User: The target is a winged helix-turn-helix domain-containing protein from Coriobacteriales: MNGRPVELARKDFDIVALLAKRPGQVFDRAMVHDLAWDEPGDPSVVTEHIRRIRRAFAQAGCETDPIATQWGVGYSWRA

The starting binder is a nanobody, numbered sequentially along its chain: EVQLVESGGGTVQPGGSLRLSCEVSGTLSSLNVIGWDRQAPGKQRELVATINDEGDIDYADSVKGRFAISRDKDKNTVYLEMNNLKPEDTAVYYCDVILIYIPSGKIYVSWGQGTQVTVSS

A model of the two together, with the target as the first chain:
Amino acid sequence: MNGRPVELARKDFDIVALLAKRPGQVFDRAMVHDLAWDEPGDPSVVTEHIRRIRRAFAQAGCETDPIATQWGVGYSWRA
Amino acid sequence: EVQLVESGGGTVQPGGSLRLSCEVSGTLSSLNVIGWDRQAPGKQRELVATINDEGDIDYADSVKGRFAISRDKDKNTVYLEMNNLKPEDTAVYYCDVILIYIPSGKIYVSWGQGTQVTVSS
Repeated sequence: MNGRPVELARKDFDIVALLAKRPGQVFDRAMVHDLAWDEPGDPSVVTEHIRRIRRAFAQAGCETDPIATQWGVGYSWRA
Repeated sequence: EVQLVESGGGTVQPGGSLRLSCEVSGTLSSLNVIGWDRQAPGKQRELVATINDEGDIDYADSVKGRFAISRDKDKNTVYLEMNNLKPEDTAVYYCDVILIYIPSGKIYVSWGQGTQVTVSS
């Protein structure tokens, strides 16, 4: 048995849930912010949240990064 | 908690086909992603294909049009149909799951032990 917890703050979890529901769909930062936050804000904060999510999966032992950056476009849940 | 067991690996000639199975025991979260990754000797592990609880699918570019992932929820089994196999597809194939628990905010990852696929004449 090798179930490993991925330790995330709630907002980071909300972003994971958003992306994982539609693997391969590209979400730009504004879309991620609009769908994961209840109110308007600065989409640039999404970059730091993505970095924290990637770190959390790596710390859980994932040898592959579950999130792809589509440079100049946004983020997707990687196949 | 869940356990994953891969099967269906073997040796085939180029152009051949194999069907991998991943049997998942235990209770799955309502939002889950099950997939296959692979690791060839001396190379980094790479994602191959994923399927979520709703049947949404994604493939790595290197396997599109040749591989098909599917899921049999009645048997709690995920399959990878591999067609037109090439020597470059030689690797250990691992089944994995990401379990996402809403509303608790918990995420767990698990892997199987892997199954060898060898494509050679």

Where does it sit?

Reply: Binder I107 and V109, in CDR3, pair backbones with target V6 and R4. With I98 and I100, they cover a hydrophobic patch formed by target V6, F13, V16, F57 and W77. CDR2 lies over target P23, and framework R45 forms a salt bridge with target E63. All structures and outcomes here are predictions, untested by experiment.

User: Would a first trial with I100Y, Y101T, I102T and V109Y give a stronger or weaker candidate?

Reply: Far weaker, by prediction. Originally, binder I100 and I102 rest on target F13, Y101 grazes it, and V109 sits among target R4, V6, F57 and C62. Tyrosine may crowd that last site, but the variant has no reliable pose and no single substitution can be blamed.

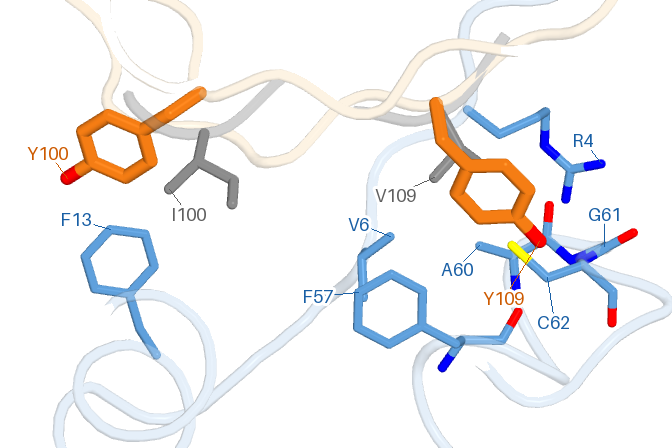
V109Y and I100Y overlaid on the earlier pose near target V6, F13 and F57, with old side chains gray, new ones orange and target residues blue. Here and below, any dashes link polar atoms that lie close in one sampled model; the description keeps to bonds found in a majority of the models.

User: Suppose D58N, Y101R, G105R and V109I were present. Would binding be poorer?

Reply: No, it should be about as good, so the starting design remains the current lead. Binder I109 keeps the backbone bond and most of valine's packing. R105 gains a salt bridge to target D14 but approaches the target's positive R10, effects that may cancel. Binder N58 hydrogen-bonds to the backbone of target R78 instead of A79, and position 101 stays peripheral.

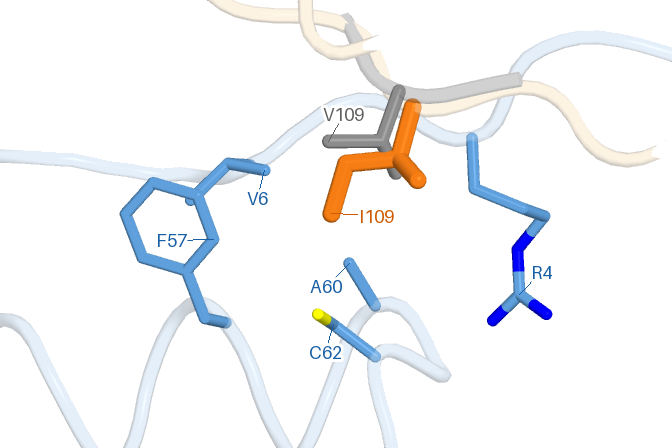
V109I beside target V6, F57 and C62.

User: Report the expected outcome of V109P.

Reply: Binding is likely severely impaired, with no dependable pose. Proline lacks an amide hydrogen and constrains the chain, so it probably disrupts the backbone pairing that valine makes with target R4.

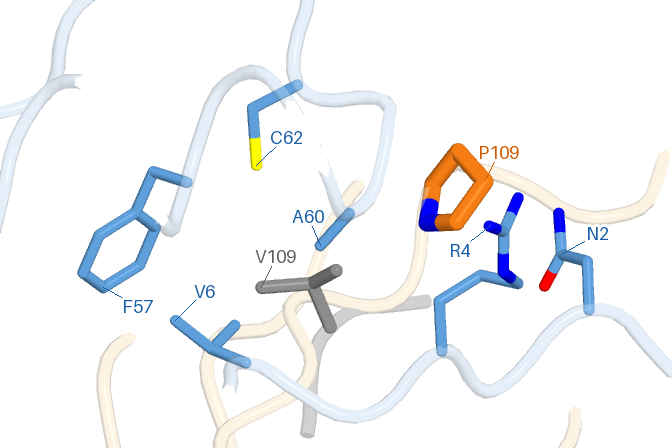
V109P overlaid on the earlier pose near target R4, V6 and F57.

User: Might I98V be expected to bind more poorly?

Reply: No, it is predicted to bind better and becomes the current lead. Valine, one carbon smaller, still contacts target F57 and W77. Binder V33 now reaches target A20, while binder I102 and W111 lose contact with target F13 and C62, respectively. The smaller side chain may let the nanobody settle differently.

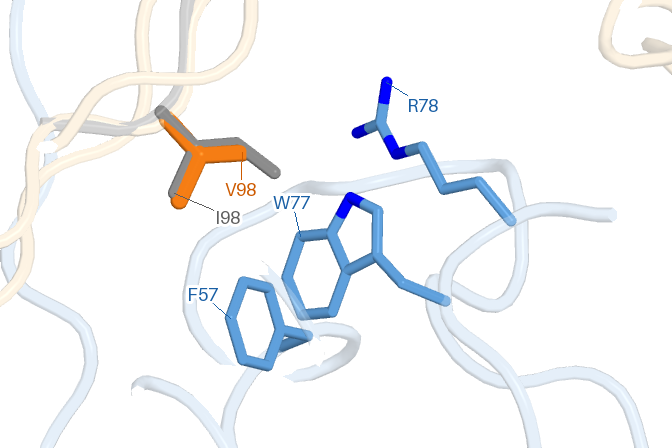
I98V beside target F57 and W77.

User: How does adding G105P compare with the current lead in affinity?

Reply: It is predicted to fall short. Glycine only brushes target R10 and F13, whereas proline rests against both. Added contact does not explain a loss; perhaps the ring restricts the turn in CDR3.

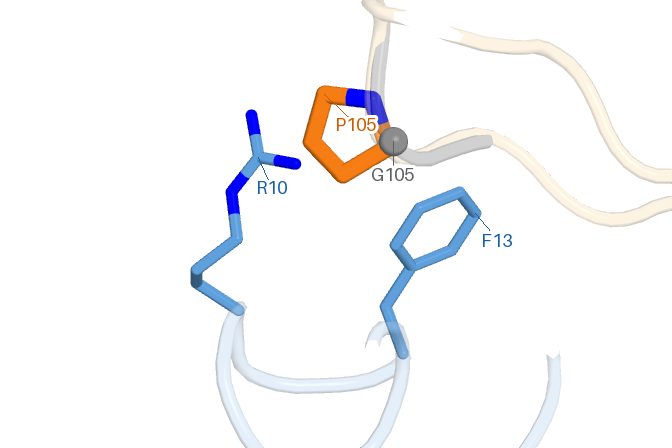
G105P beside target R10 and F13.

User: Predict which way T50L, D58Y, I100V and Y108Q shift affinity.

Reply: Downward, and the predicted drop is large. In the current lead, these binder positions touch, in order, target R78; P23, G24 and A79; F13; and R4 and P5. The variant cannot be placed reliably. Extra bulk in CDR2 or reduced hydrophobic surface in CDR3 could each contribute.

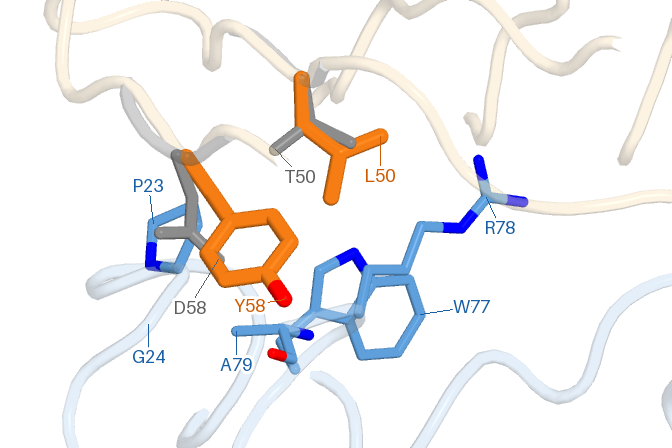
D58Y and T50L overlaid on the earlier pose near target P23, R78 and A79.

User: Would I107F make a stronger or weaker candidate?

Reply: Much weaker, the prediction suggests. Isoleucine pairs backbones with target V6 and fits among V6, F13, V16 and F57. No convincing pose emerges with phenylalanine, whose rigid ring may be too large for that space.

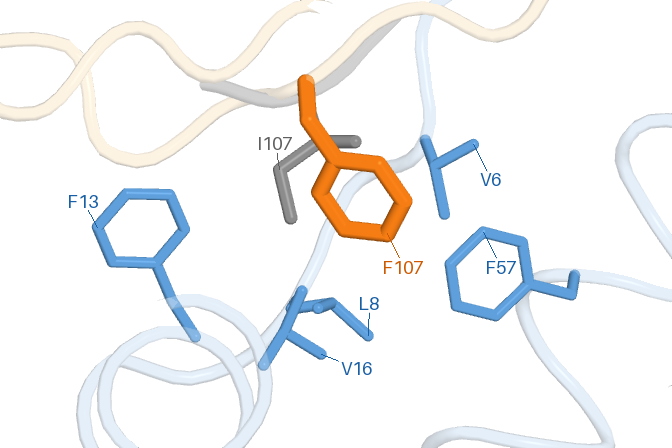
I107F among target V6, F13, V16 and F57.

User: Suppose G105W were present. Would this be a poorer binder?

Reply: Yes, a far poorer one is predicted, with no settled pose. Glycine sits at the fringe of target R10 and F13. Arginine is tolerated here in the second trial's combination, so size alone is an unlikely cause; a rigid indole may be harder to accommodate than a flexible chain.

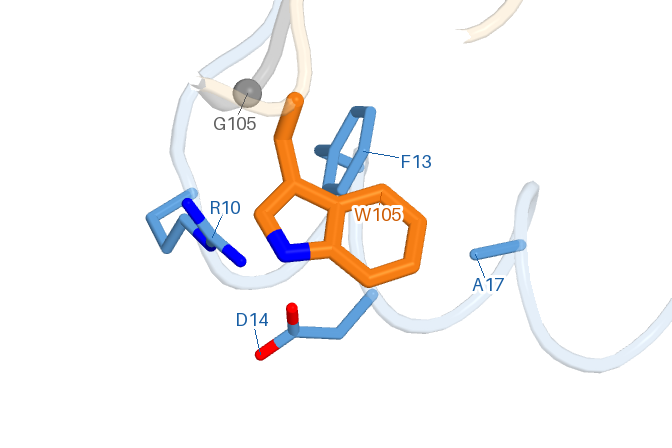
G105W overlaid on the earlier pose near target R10, F13 and D14.

User: What is the expected outcome of Y101A?

Reply: Binding is likely greatly impaired, and the pose becomes uncertain. Tyrosine hardly contacts target F13, so the interface does not explain this. Since the second trial tolerates arginine here, a long side chain may help support the binder's own loop.

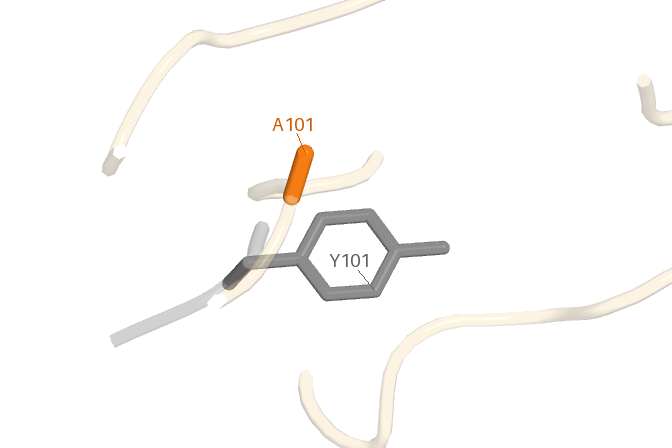
Y101A overlaid on the earlier pose, with no target residue near enough to draw.

User: Might V109Q bind more poorly?

Reply: Yes, much poorer binding is expected, without a trustworthy pose. Valine nestles against target V6, F57 and C62. Glutamine would bring a polar amide into that greasy site, probably shedding water without finding replacement hydrogen bonds.

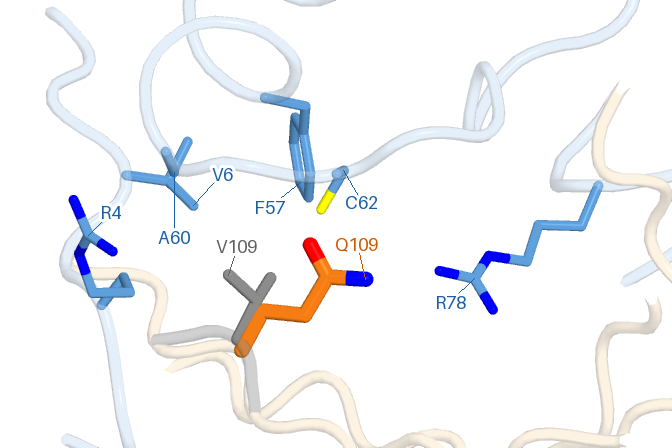
V109Q overlaid on the earlier pose near target V6, F57 and C62.

User: How does D58Y alone compare with the current lead?

Reply: Its predicted affinity is lower. Aspartate lies against target P23, G24 and A79, while tyrosine contacts target R78 and A79. Binder N52 also loses its hydrogen bond to the backbone of target A20, and binder V33 leaves target W77. The ring may nudge neighboring residues out of position.

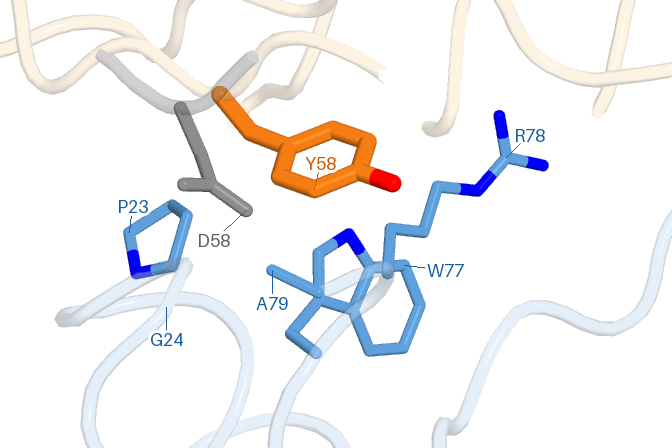
D58Y near target P23, G24, R78 and A79.

User: In which direction do I57T, I100F, I102F and Y108I shift affinity?

Reply: Upward, by prediction, and this becomes the current lead, retaining I98V. Where binder I100 touches only target F13, F100 also spans V16, A17, A20 and W77. Binder F102 rests on target F13, and the backbone hydrogen bond to target R10 passes from binder position 102 to P103. I108 adds target G3 to its R4 and P5 contacts, while position 57 still only skims target P23. Filling the hydrophobic patch with F100 is a plausible cause, though this trial does not isolate it.

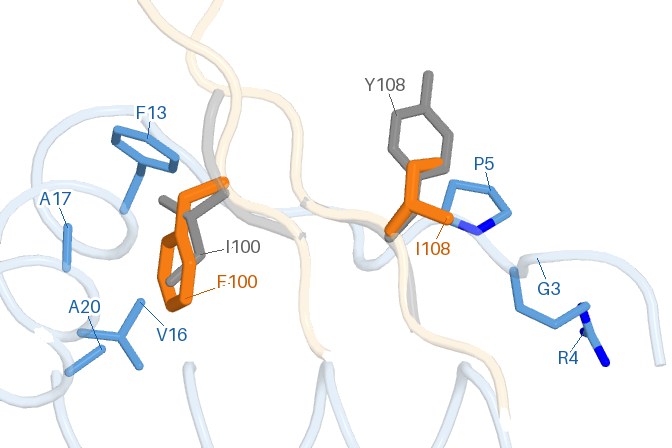
I100F and Y108I near target G3, P5, F13, V16 and A20.

User: Would D56N, V98I, F102P and I108Y give a stronger or weaker candidate?

Reply: Weaker, as modelled. Binder N56 gains a hydrogen bond to the backbone of target K21, and P102 bonds through its backbone to target R10 while still touching F13. However, Y108 keeps only target P5. I98 retains target F57 and W77, but binder V33 loses target A20. That mirrors the I98V trial, so the reversal may contribute.

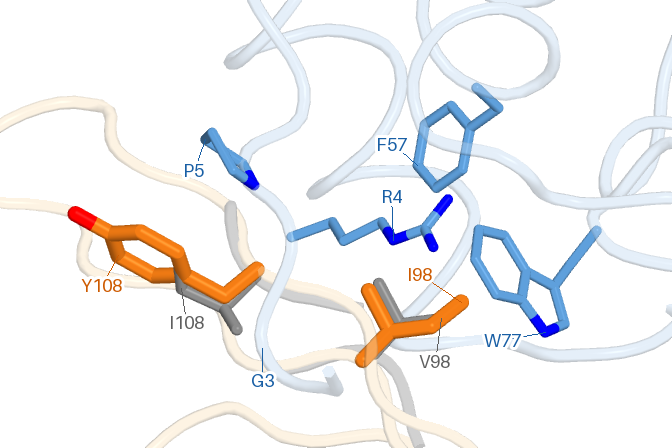
I108Y and V98I near target P5, F57 and W77.

User: Suppose L31D, F102P, V109F and S110Y were present. Would binding suffer?

Reply: Yes, it is expected to be far poorer. D31 gives up leucine's packing against target A17 and K21, and P102 bonds to target R10 but leaves F13. F109 keeps its backbone bond yet loses packing with target R4 and V6. Y110 trades a hydrogen bond to target M1 for contact with N2 and G3. Lost hydrophobic packing at several sites may add up.

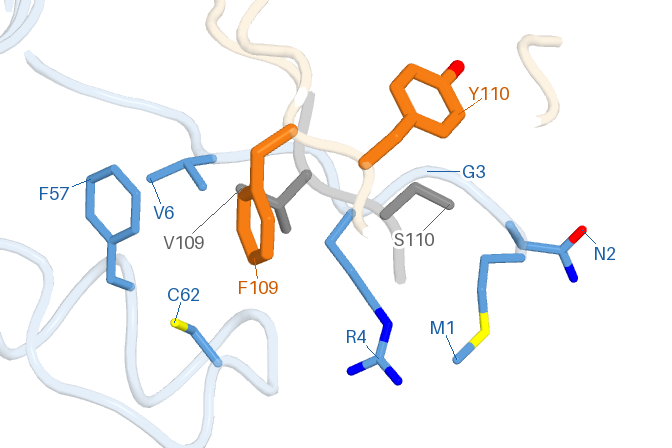
V109F and S110Y near target N2, G3, R4 and F57.

User: Report the expected outcome of V33A, N52L, F100V and G105N.

Reply: Binding is likely heavily impaired, with no credible pose. Binder V33 and F100 both cover target A20 and W77, so shrinking them could leave a gap. Leucine cannot reproduce the side-chain hydrogen bonds from binder N52 to the backbone of target A20 and K21, and G105N may strain the turn near target R10. Their individual effects are unresolved.

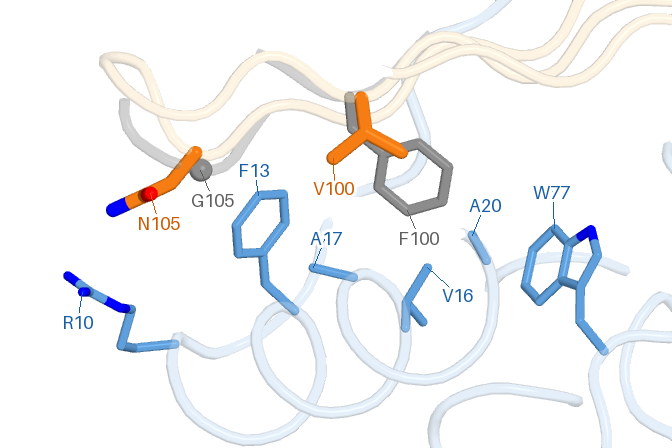
F100V and G105N near target R10, F13, A20 and W77.

User: Might L31P, N52V, D96E and S110N bind more poorly?

Reply: Yes, far poorer binding is expected, and the placement is unreliable. In the current lead, L31 rests on target A17 and K21, N52 and S110 hydrogen-bond to the target backbone, and D96 forms a salt bridge with target R78. Proline may bend CDR1, valine removes a polar group, and the other substitutions lengthen side chains; any could matter.

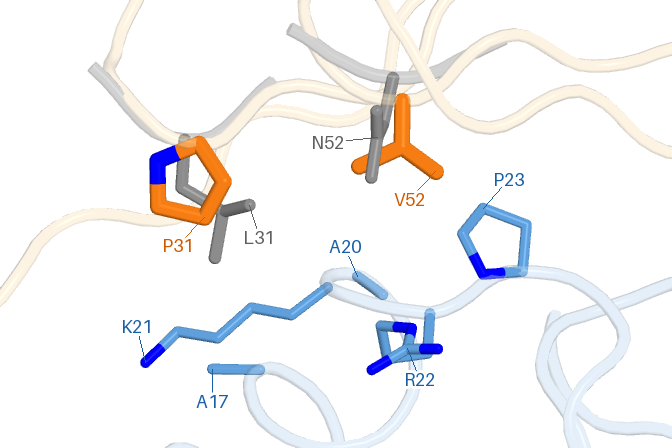
N52V and L31P overlaid on the earlier pose near target A17, A20 and K21.

User: Which design comes out best overall?

Reply: The one carrying I57T, I98V, I100F, I102F and Y108I, which has a confidently modelled interface and is predicted to bind better than the start: EVQLVESGGGTVQPGGSLRLSCEVSGTLSSLNVIGWDRQAPGKQRELVATINDEGDTDYADSVKGRFAISRDKDKNTVYLEMNNLKPEDTAVYYCDVVLFYFPSGKIIVSWGQGTQVTVSS

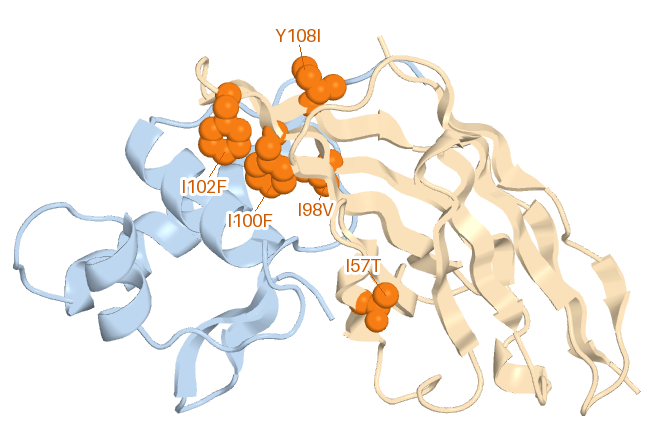
The final complex, with the target pale blue, the binder pale orange and side chains that differ from the start as orange spheres.

User: What does this target want from a binder?

Reply: The predictions favor a CDR3 that pairs backbones with target R4 and V6, using branched aliphatic side chains at binder 107 and 109. They prefer valine to isoleucine at 98 and favor, as a group with T57, phenylalanines at 100 and 102 against the target's F13 helix plus isoleucine at 108. Around this core, the best design keeps hydrophobic L31 and V33, hydrogen-bonding N52, compact D58, and salt bridges from R45 and D96.

They disfavor proline or glutamine at binder 109, phenylalanine at 107, tyrosine at 58, and proline or tryptophan at 105. They also argue against trimming binder Y101 to alanine, even though it scarcely meets the target.